# Nanobody substitutions against a Collierbacteria phage-related protein

The target was a phage-related protein from Candidatus Collierbacteria, possibly a single domain of it.

Target sequence: MGKYKVWLYRDRNGDSPVEDVIKKLNKVQGSKVSRQILHLSEFGISIHNKSLRKLTKTSLWELRILGRDNIRLFCTETKYGICIIHVFVKKSQKTRISEILISLSRLKTIS

Starting nanobody, numbered sequentially: QVQLVESGGGLVQPGGSLRLSCAASRSISGAFAVGWYRQAPGKERESVASHYLGGLIIYADSVKGRFTISRDNAKNTVYLQMNSLKPEDTAVYYCTTKSFFSPGPSWGQGTQVTVSS

Structure prediction before any mutation:
Amino acid sequence: MGKYKVWLYRDRNGDSPVEDVIKKLNKVQGSKVSRQILHLSEFGISIHNKSLRKLTKTSLWELRILGRDNIRLFCTETKYGICIIHVFVKKSQKTRISEILISLSRLKTIS
Amino acid sequence: QVQLVESGGGLVQPGGSLRLSCAASRSISGAFAVGWYRQAPGKERESVASHYLGGLIIYADSVKGRFTISRDNAKNTVYLQMNSLKPEDTAVYYCTTKSFFSPGPSWGQGTQVTVSS
Repeated sequence: MGKYKVWLYRDRNGDSPVEDVIKKLNKVQGSKVSRQILHLSEFGISIHNKSLRKLTKTSLWELRILGRDNIRLFCTETKYGICIIHVFVKKSQKTRISEILISLSRLKTIS
Repeated sequence: QVQLVESGGGLVQPGGSLRLSCAASRSISGAFAVGWYRQAPGKERESVASHYLGGLIIYADSVKGRFTISRDNAKNTVYLQMNSLKPEDTAVYYCTTKSFFSPGPSWGQGTQVTVSS
């Protein structure tokens, strides 16, 4: 049980594309993501966390799940807790840019 | 609210086995965590086993290799298989779930496990 509330993004139908991605990850990937979500629930978003980086000119934070899996997690602080807006596997820098755009679009719906 | 009902506790000799079950009143497939805690008289409640969304499983060091958490999403049931039981395992065992959208974890009423000669 963590000190910080953490929730997953839901679309207007109440479905969570973030939950869907997590469920489809293999066991190693899923465990790494789950451990990072647990860490966020215990410590929150902290500048001392070297795996976190704020995206310039946005309220988004990128969490790098290091290793060969190249998994990225985008999150933001809200008055209802930390929202996990997006989880994806980075295949290229072009892919990362498109996933940032998805996250910014989702951010507009929760503000 | 999810309601949780534990069962399968009882009296067992050291070295014996028990299987605990936890029936949930609604789907647990999307819960952030399902797990088992225990509380012995005069002690704080401690985590025994946790199963997280994404497949992470964490056991307390005192039960690793002897206890196994599992779940059957179709039956909305969480299990704890307890083997090689010791007197130190005597406690009330509680099932728990955490939802991403609930104010806190949901708890069952508990089931007594007593390991004694």

All structures and effects reported here came from computational prediction, not measurement.

## The helical face and the strand

The first variant substituted Y to E at position 52, where the CDR2 tyrosine packed on L38 in a target helix. Predicted affinity fell sharply. No reliable pose emerged, plausibly because a charged carboxylate is a poor partner for leucine.

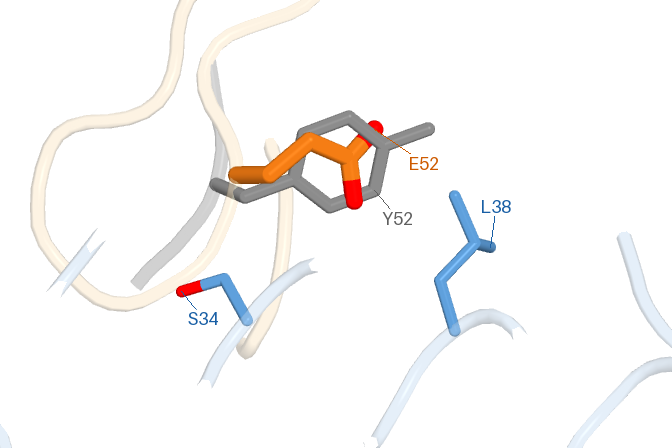
Y to E at position 52 is overlaid on the earlier pose near target S34 and L38, with the old side chain gray, the new one orange and target residues blue. Here and below, any dashes link polar atoms that lie close in one sampled model; the description keeps to bonds found in a majority of the models.

Next came Y to V at position 52 with K to L at position 98, replacing side chains that touched target L38 and M1, respectively. The pair was predicted to be strongly deleterious. The binder could not be placed with certainty, and either substitution might have been responsible.

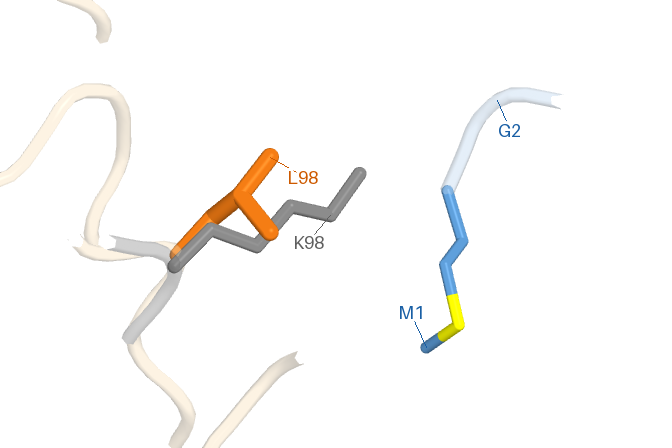
K to L at position 98 is overlaid on the earlier pose near target M1 and G2.

Another variant combined S to D at position 29, K to V at position 98 and F to L at position 100. The serine grazed target K23, the lysine touched M1, and the phenylalanine lay on strand residues V6, W7 and L8. Computed binding went down. With the pose uncertain, lost aromatic packing was only one possible cause.

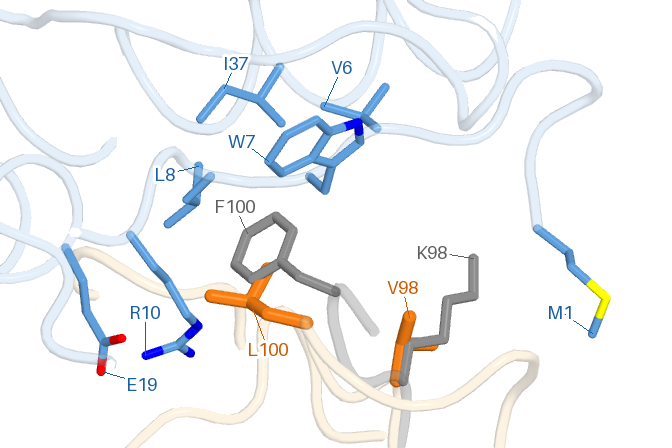
F to L at position 100 and K to V at position 98 are overlaid on the earlier pose near target M1, V6, W7 and L8.

L to F at position 56 was tested with K to D at position 98 and F to Y at position 101. The leucine touched target S31, S34 and R35, the lysine M1, and the phenylalanine W7. The modelled interface improved, making this variant the current lead.

Binder F56 packed on target S31 and R35, while binder D98 hydrogen-bonded to the target's M1 backbone. Binder Y101 packed on target L8 and R10 and hydrogen-bonded to E19. An acid may have suited the vicinity of target K5 better than lysine, and tyrosine added a polar tip to the ring, but the contributions could not be separated.

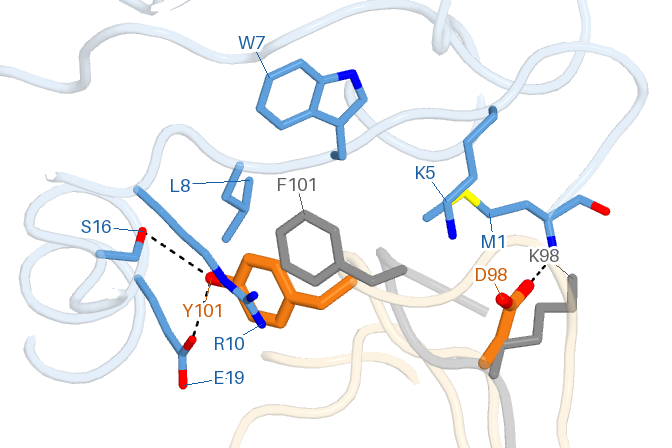
F to Y at position 101 and K to D at position 98 are shown with target M1, K5, L8, R10 and E19.

## Packing around target I22, I37 and L38

A variant paired F to M at position 32 with Y to Q at position 52. The CDR1 phenylalanine touched target M1, I37 and L38, and the tyrosine shared L38. Computed binding dropped steeply. No dependable pose remained, perhaps because flexible chains covered this hydrophobic patch less well than rings.

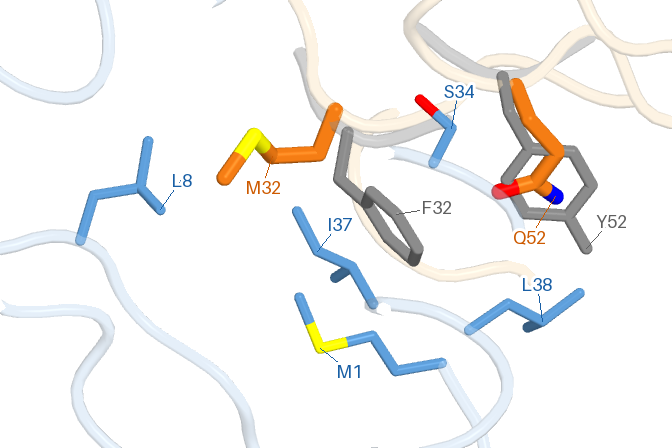
F to M at position 32 and Y to Q at position 52 are overlaid on the earlier pose near target I37 and L38.

L to F at position 53 replaced a leucine that packed on target I22 and made a backbone hydrogen bond with S34. Predicted affinity rose, and the substitution was carried forward. The phenylalanine kept both interactions and added packing on target V33, S34 and I37. The larger ring probably filled this largely nonpolar helical site more completely.

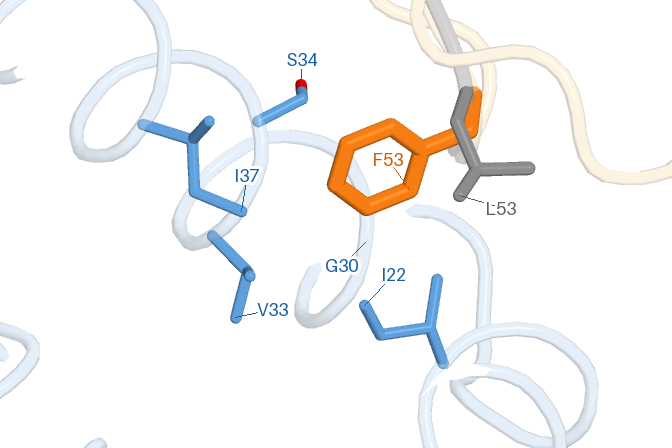
L to F at position 53 is shown with target I22, V33, S34 and I37.

The next substitutions were G to N at position 54, F to V at position 100 and S to V at position 102. The glycine skimmed target K27, G30 and S31, the phenylalanine packed on L8 and I37, and the serine formed a backbone hydrogen bond with K5. The modelled interface deteriorated greatly. The pose was unreliable, so crowding at binder position 54 and reduced packing at 100 remained conjectures.

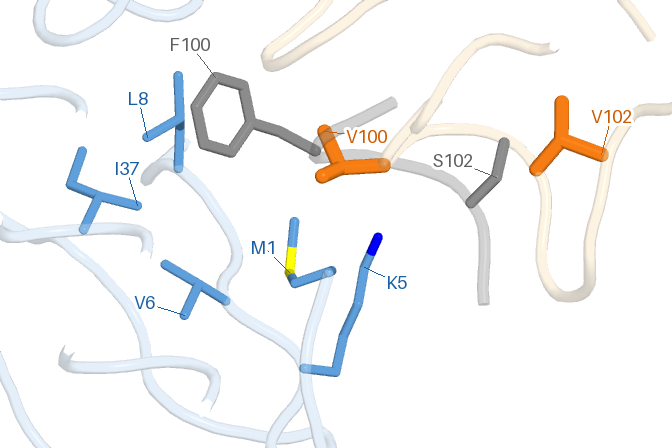
F to V at position 100 and S to V at position 102 are overlaid on the earlier pose near target K5, L8 and I37.

S to A at position 29 accompanied F to K at position 53. The serine only brushed target K23, whereas the ring lay on I22, V33, S34 and I37. This combination was predicted to be highly deleterious. The pose became uncertain, and a charge among hydrophobic residues seemed the likelier cause, though it was not tested alone.

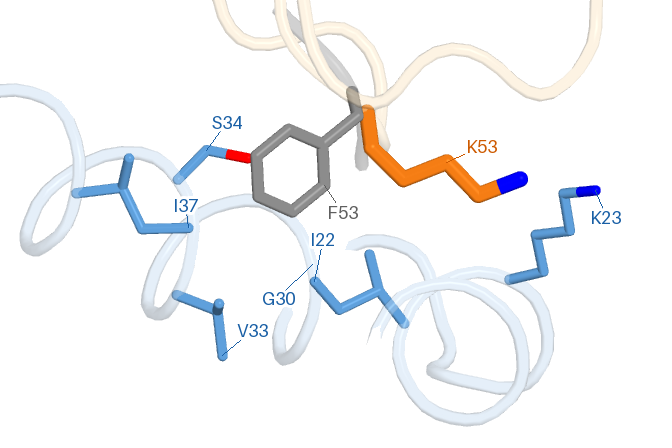
F to K at position 53 is shown with target I22, V33, S34 and I37.

## CDR3 and the target's N-terminal region

G to R at position 104 changed a residue with no consistent target contact. Predicted affinity fell. The arginine found no steady partner either, so contacts did not explain the result.

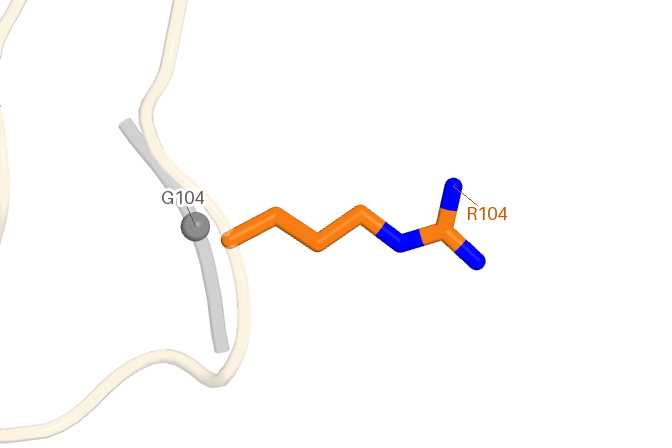
G to R at position 104 is shown, with no target residue close enough to draw.

One variant joined Y to V at position 52, F to L at position 56 and F to L at position 100. The first two rings shared target L38, with binder F56 also covering S31, S34 and R35, while the third touched L8 and I37. Computed binding went far down.

Binder V52 and L100 kept their partners, and L100 gained a backbone hydrogen bond with target L8. However, binder L56 and F32 no longer packed on target L38, and binder F53 lost target V33 and S34. Together, the smaller side chains apparently loosened the fit along the helix.

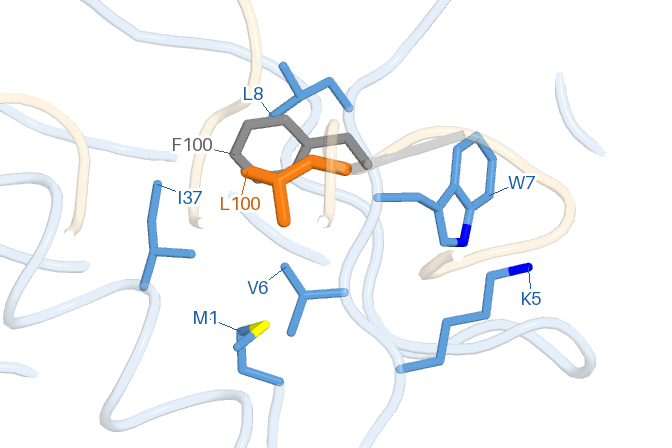
F to L at position 100 is shown with target V6, W7, L8 and I37.

F to Y at position 100 added a hydroxyl to the ring resting on target L8 and I37. The modelled interface deteriorated severely. No trustworthy pose was found, suggesting that this hydrophobic site lacked room or a polar partner for the hydroxyl.

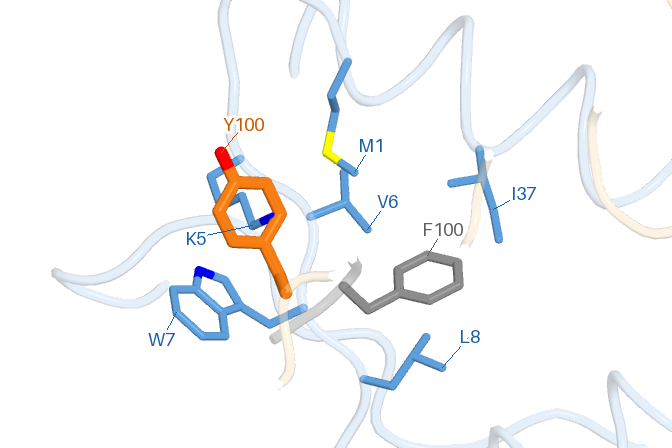
F to Y at position 100 is overlaid on the earlier pose near target L8 and I37.

A to V at position 31 came with P to L at position 105, and neither old residue touched the target consistently in the current lead. The pair was predicted to be beneficial, and both were retained. Binder L105 packed on target M1 and binder F53 gained target G30, while binder V31 made no steady contact. Leucine against methionine offered a plausible explanation, but an indirect effect of the valine could not be excluded.

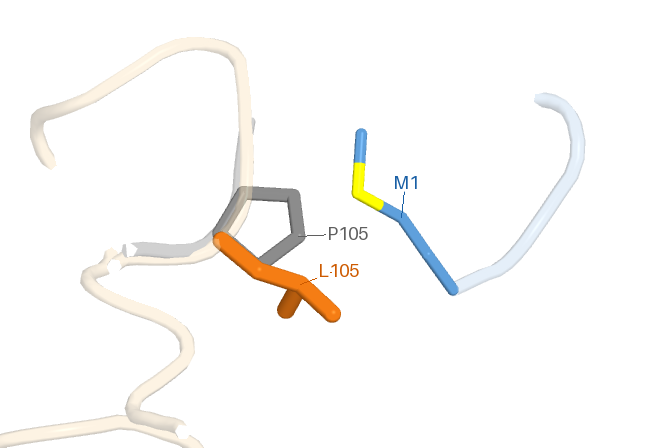
P to L at position 105 is shown with target M1.

G to R at position 104 was then tested in this new lead, where the glycine still lacked a steady contact. Predicted affinity fell steeply. The arginine again had no lasting partner, while binder L105 lost target M1 and binder F32 lost target L38. Losing glycine's backbone freedom might have disturbed CDR3 in both backgrounds.

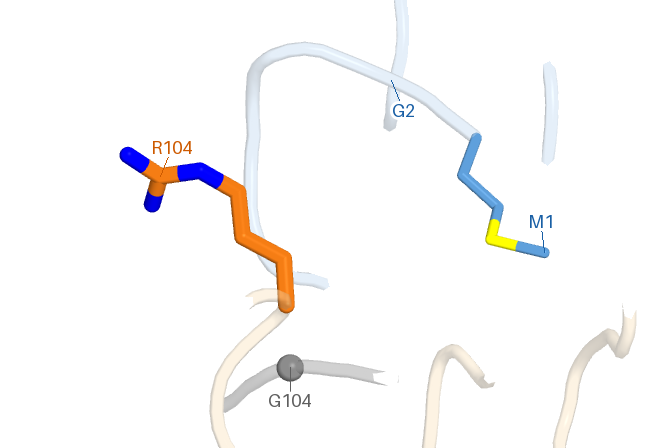
G to R at position 104 is shown with target M1 and G2.

## The helices and target K5

F to A at position 56 removed the ring lying on target S31, R35 and L38. Computed binding went down sharply. Alanine only grazed target S34 and R35, and binder F53 and F100 lost target G30 and I37, respectively. New contacts elsewhere, with target M1 and S41, suggested a shifted binder that could not make up for the missing bulk.

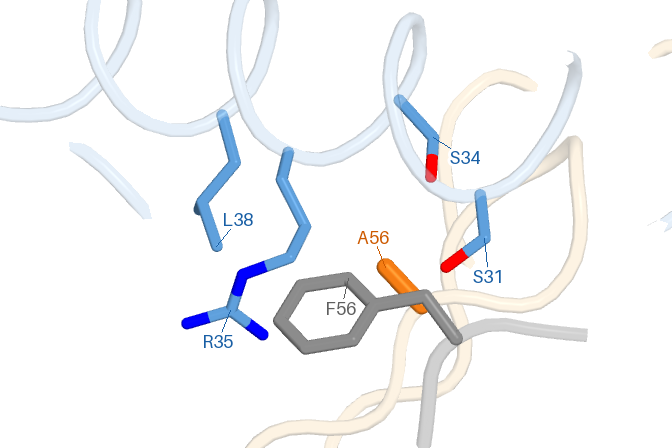
F to A at position 56 is shown with target S31, S34, R35 and L38.

G to S at position 30 altered a CDR1 residue in faint contact with target E19 and K23. The substitution was predicted to be neutral and was not kept. Serine packed on and hydrogen-bonded to target E19, but that bond may merely have replaced one with water.

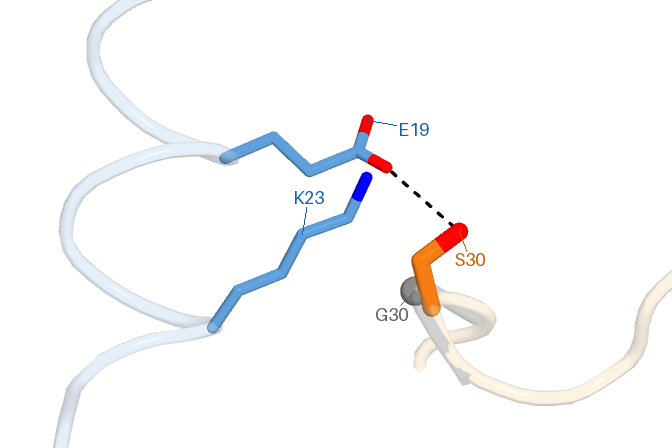
G to S at position 30 is shown with target E19 and K23.

D to S at position 98 was combined with F to P at position 100. In the current lead, the aspartate formed a salt bridge with target K5, and the ring packed on W7, L8 and I37. The modelled interface deteriorated greatly. The pose was unresolved, and the lost charge, lost ring or constrained backbone could each have contributed.

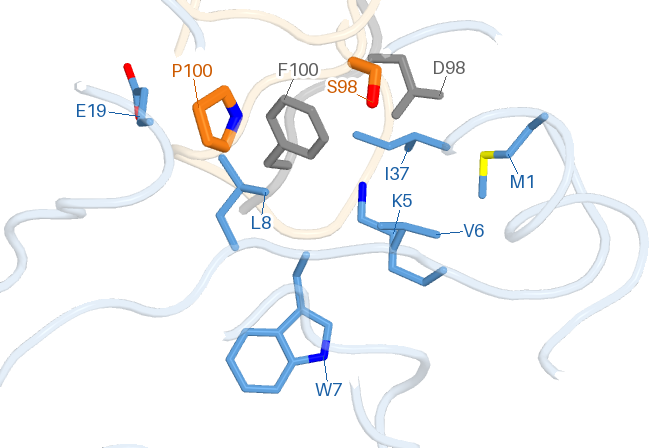
F to P at position 100 and D to S at position 98 are overlaid on the earlier pose near target K5, W7, L8 and I37.

F to Y at position 53 was paired with F to A at position 56. The former ring touched target I22, G30, V33, S34 and I37, and the latter S31, R35 and L38. Predicted affinity fell a long way. Tyrosine retained only target I22 and S34, and alanine just brushed L38. Because the alanine alone had a similarly large effect, the hydroxyl's role stayed unclear.

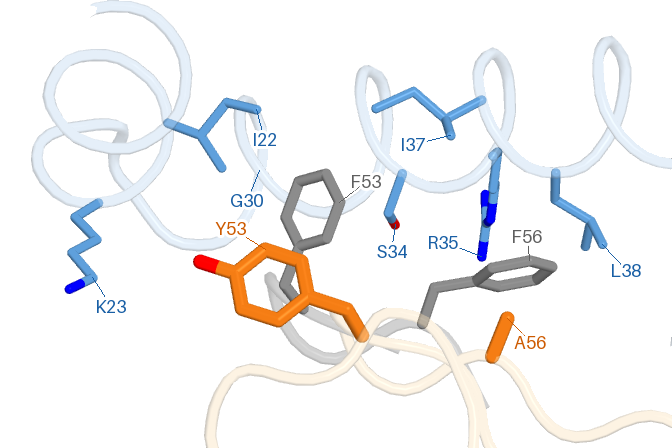
F to Y at position 53 and F to A at position 56 are shown with target I22, S34, R35 and L38.

## The whole interface

The best design carried V31, F53, F56, D98, Y101 and L105. Its interface was confidently modelled, and its predicted binding was far better than the starting nanobody's.

Final sequence: QVQLVESGGGLVQPGGSLRLSCAASRSISGVFAVGWYRQAPGKERESVASHYFGGFIIYADSVKGRFTISRDNAKNTVYLQMNSLKPEDTAVYYCTTDSFYSPGLSWGQGTQVTVSS

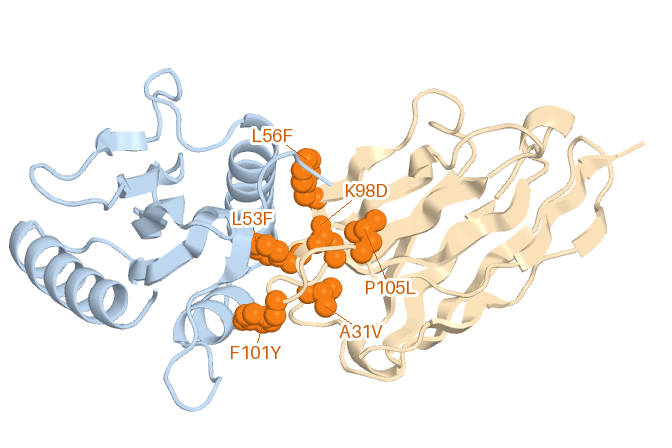
The final complex is shown with the target pale blue, the binder pale orange and the substituted side chains as orange spheres.

Against the target's helices, the predictions favored aromatic side chains: binder F53 over target I22, V33 and I37, and binder F32, Y52 and F56 around target L38. In CDR3 they favored an unmodified phenyl ring at position 100, against target W7, L8 and I37.

The preferred design also placed an acid at binder position 98 beside target K5, which formed backbone hydrogen bonds with binder S99 and S102. A tyrosine at binder position 101 bonded to target S16 and E19, and a leucine at 105 covered target M1. Support for positions 98, 101 and 105 came only from combined substitutions.

The clearest binder changes to avoid, by prediction, were glutamate at 52, alanine at 56, tyrosine at 100 and arginine at 104. More broadly, every variant that traded an interface ring for a smaller or charged side chain lowered computed binding.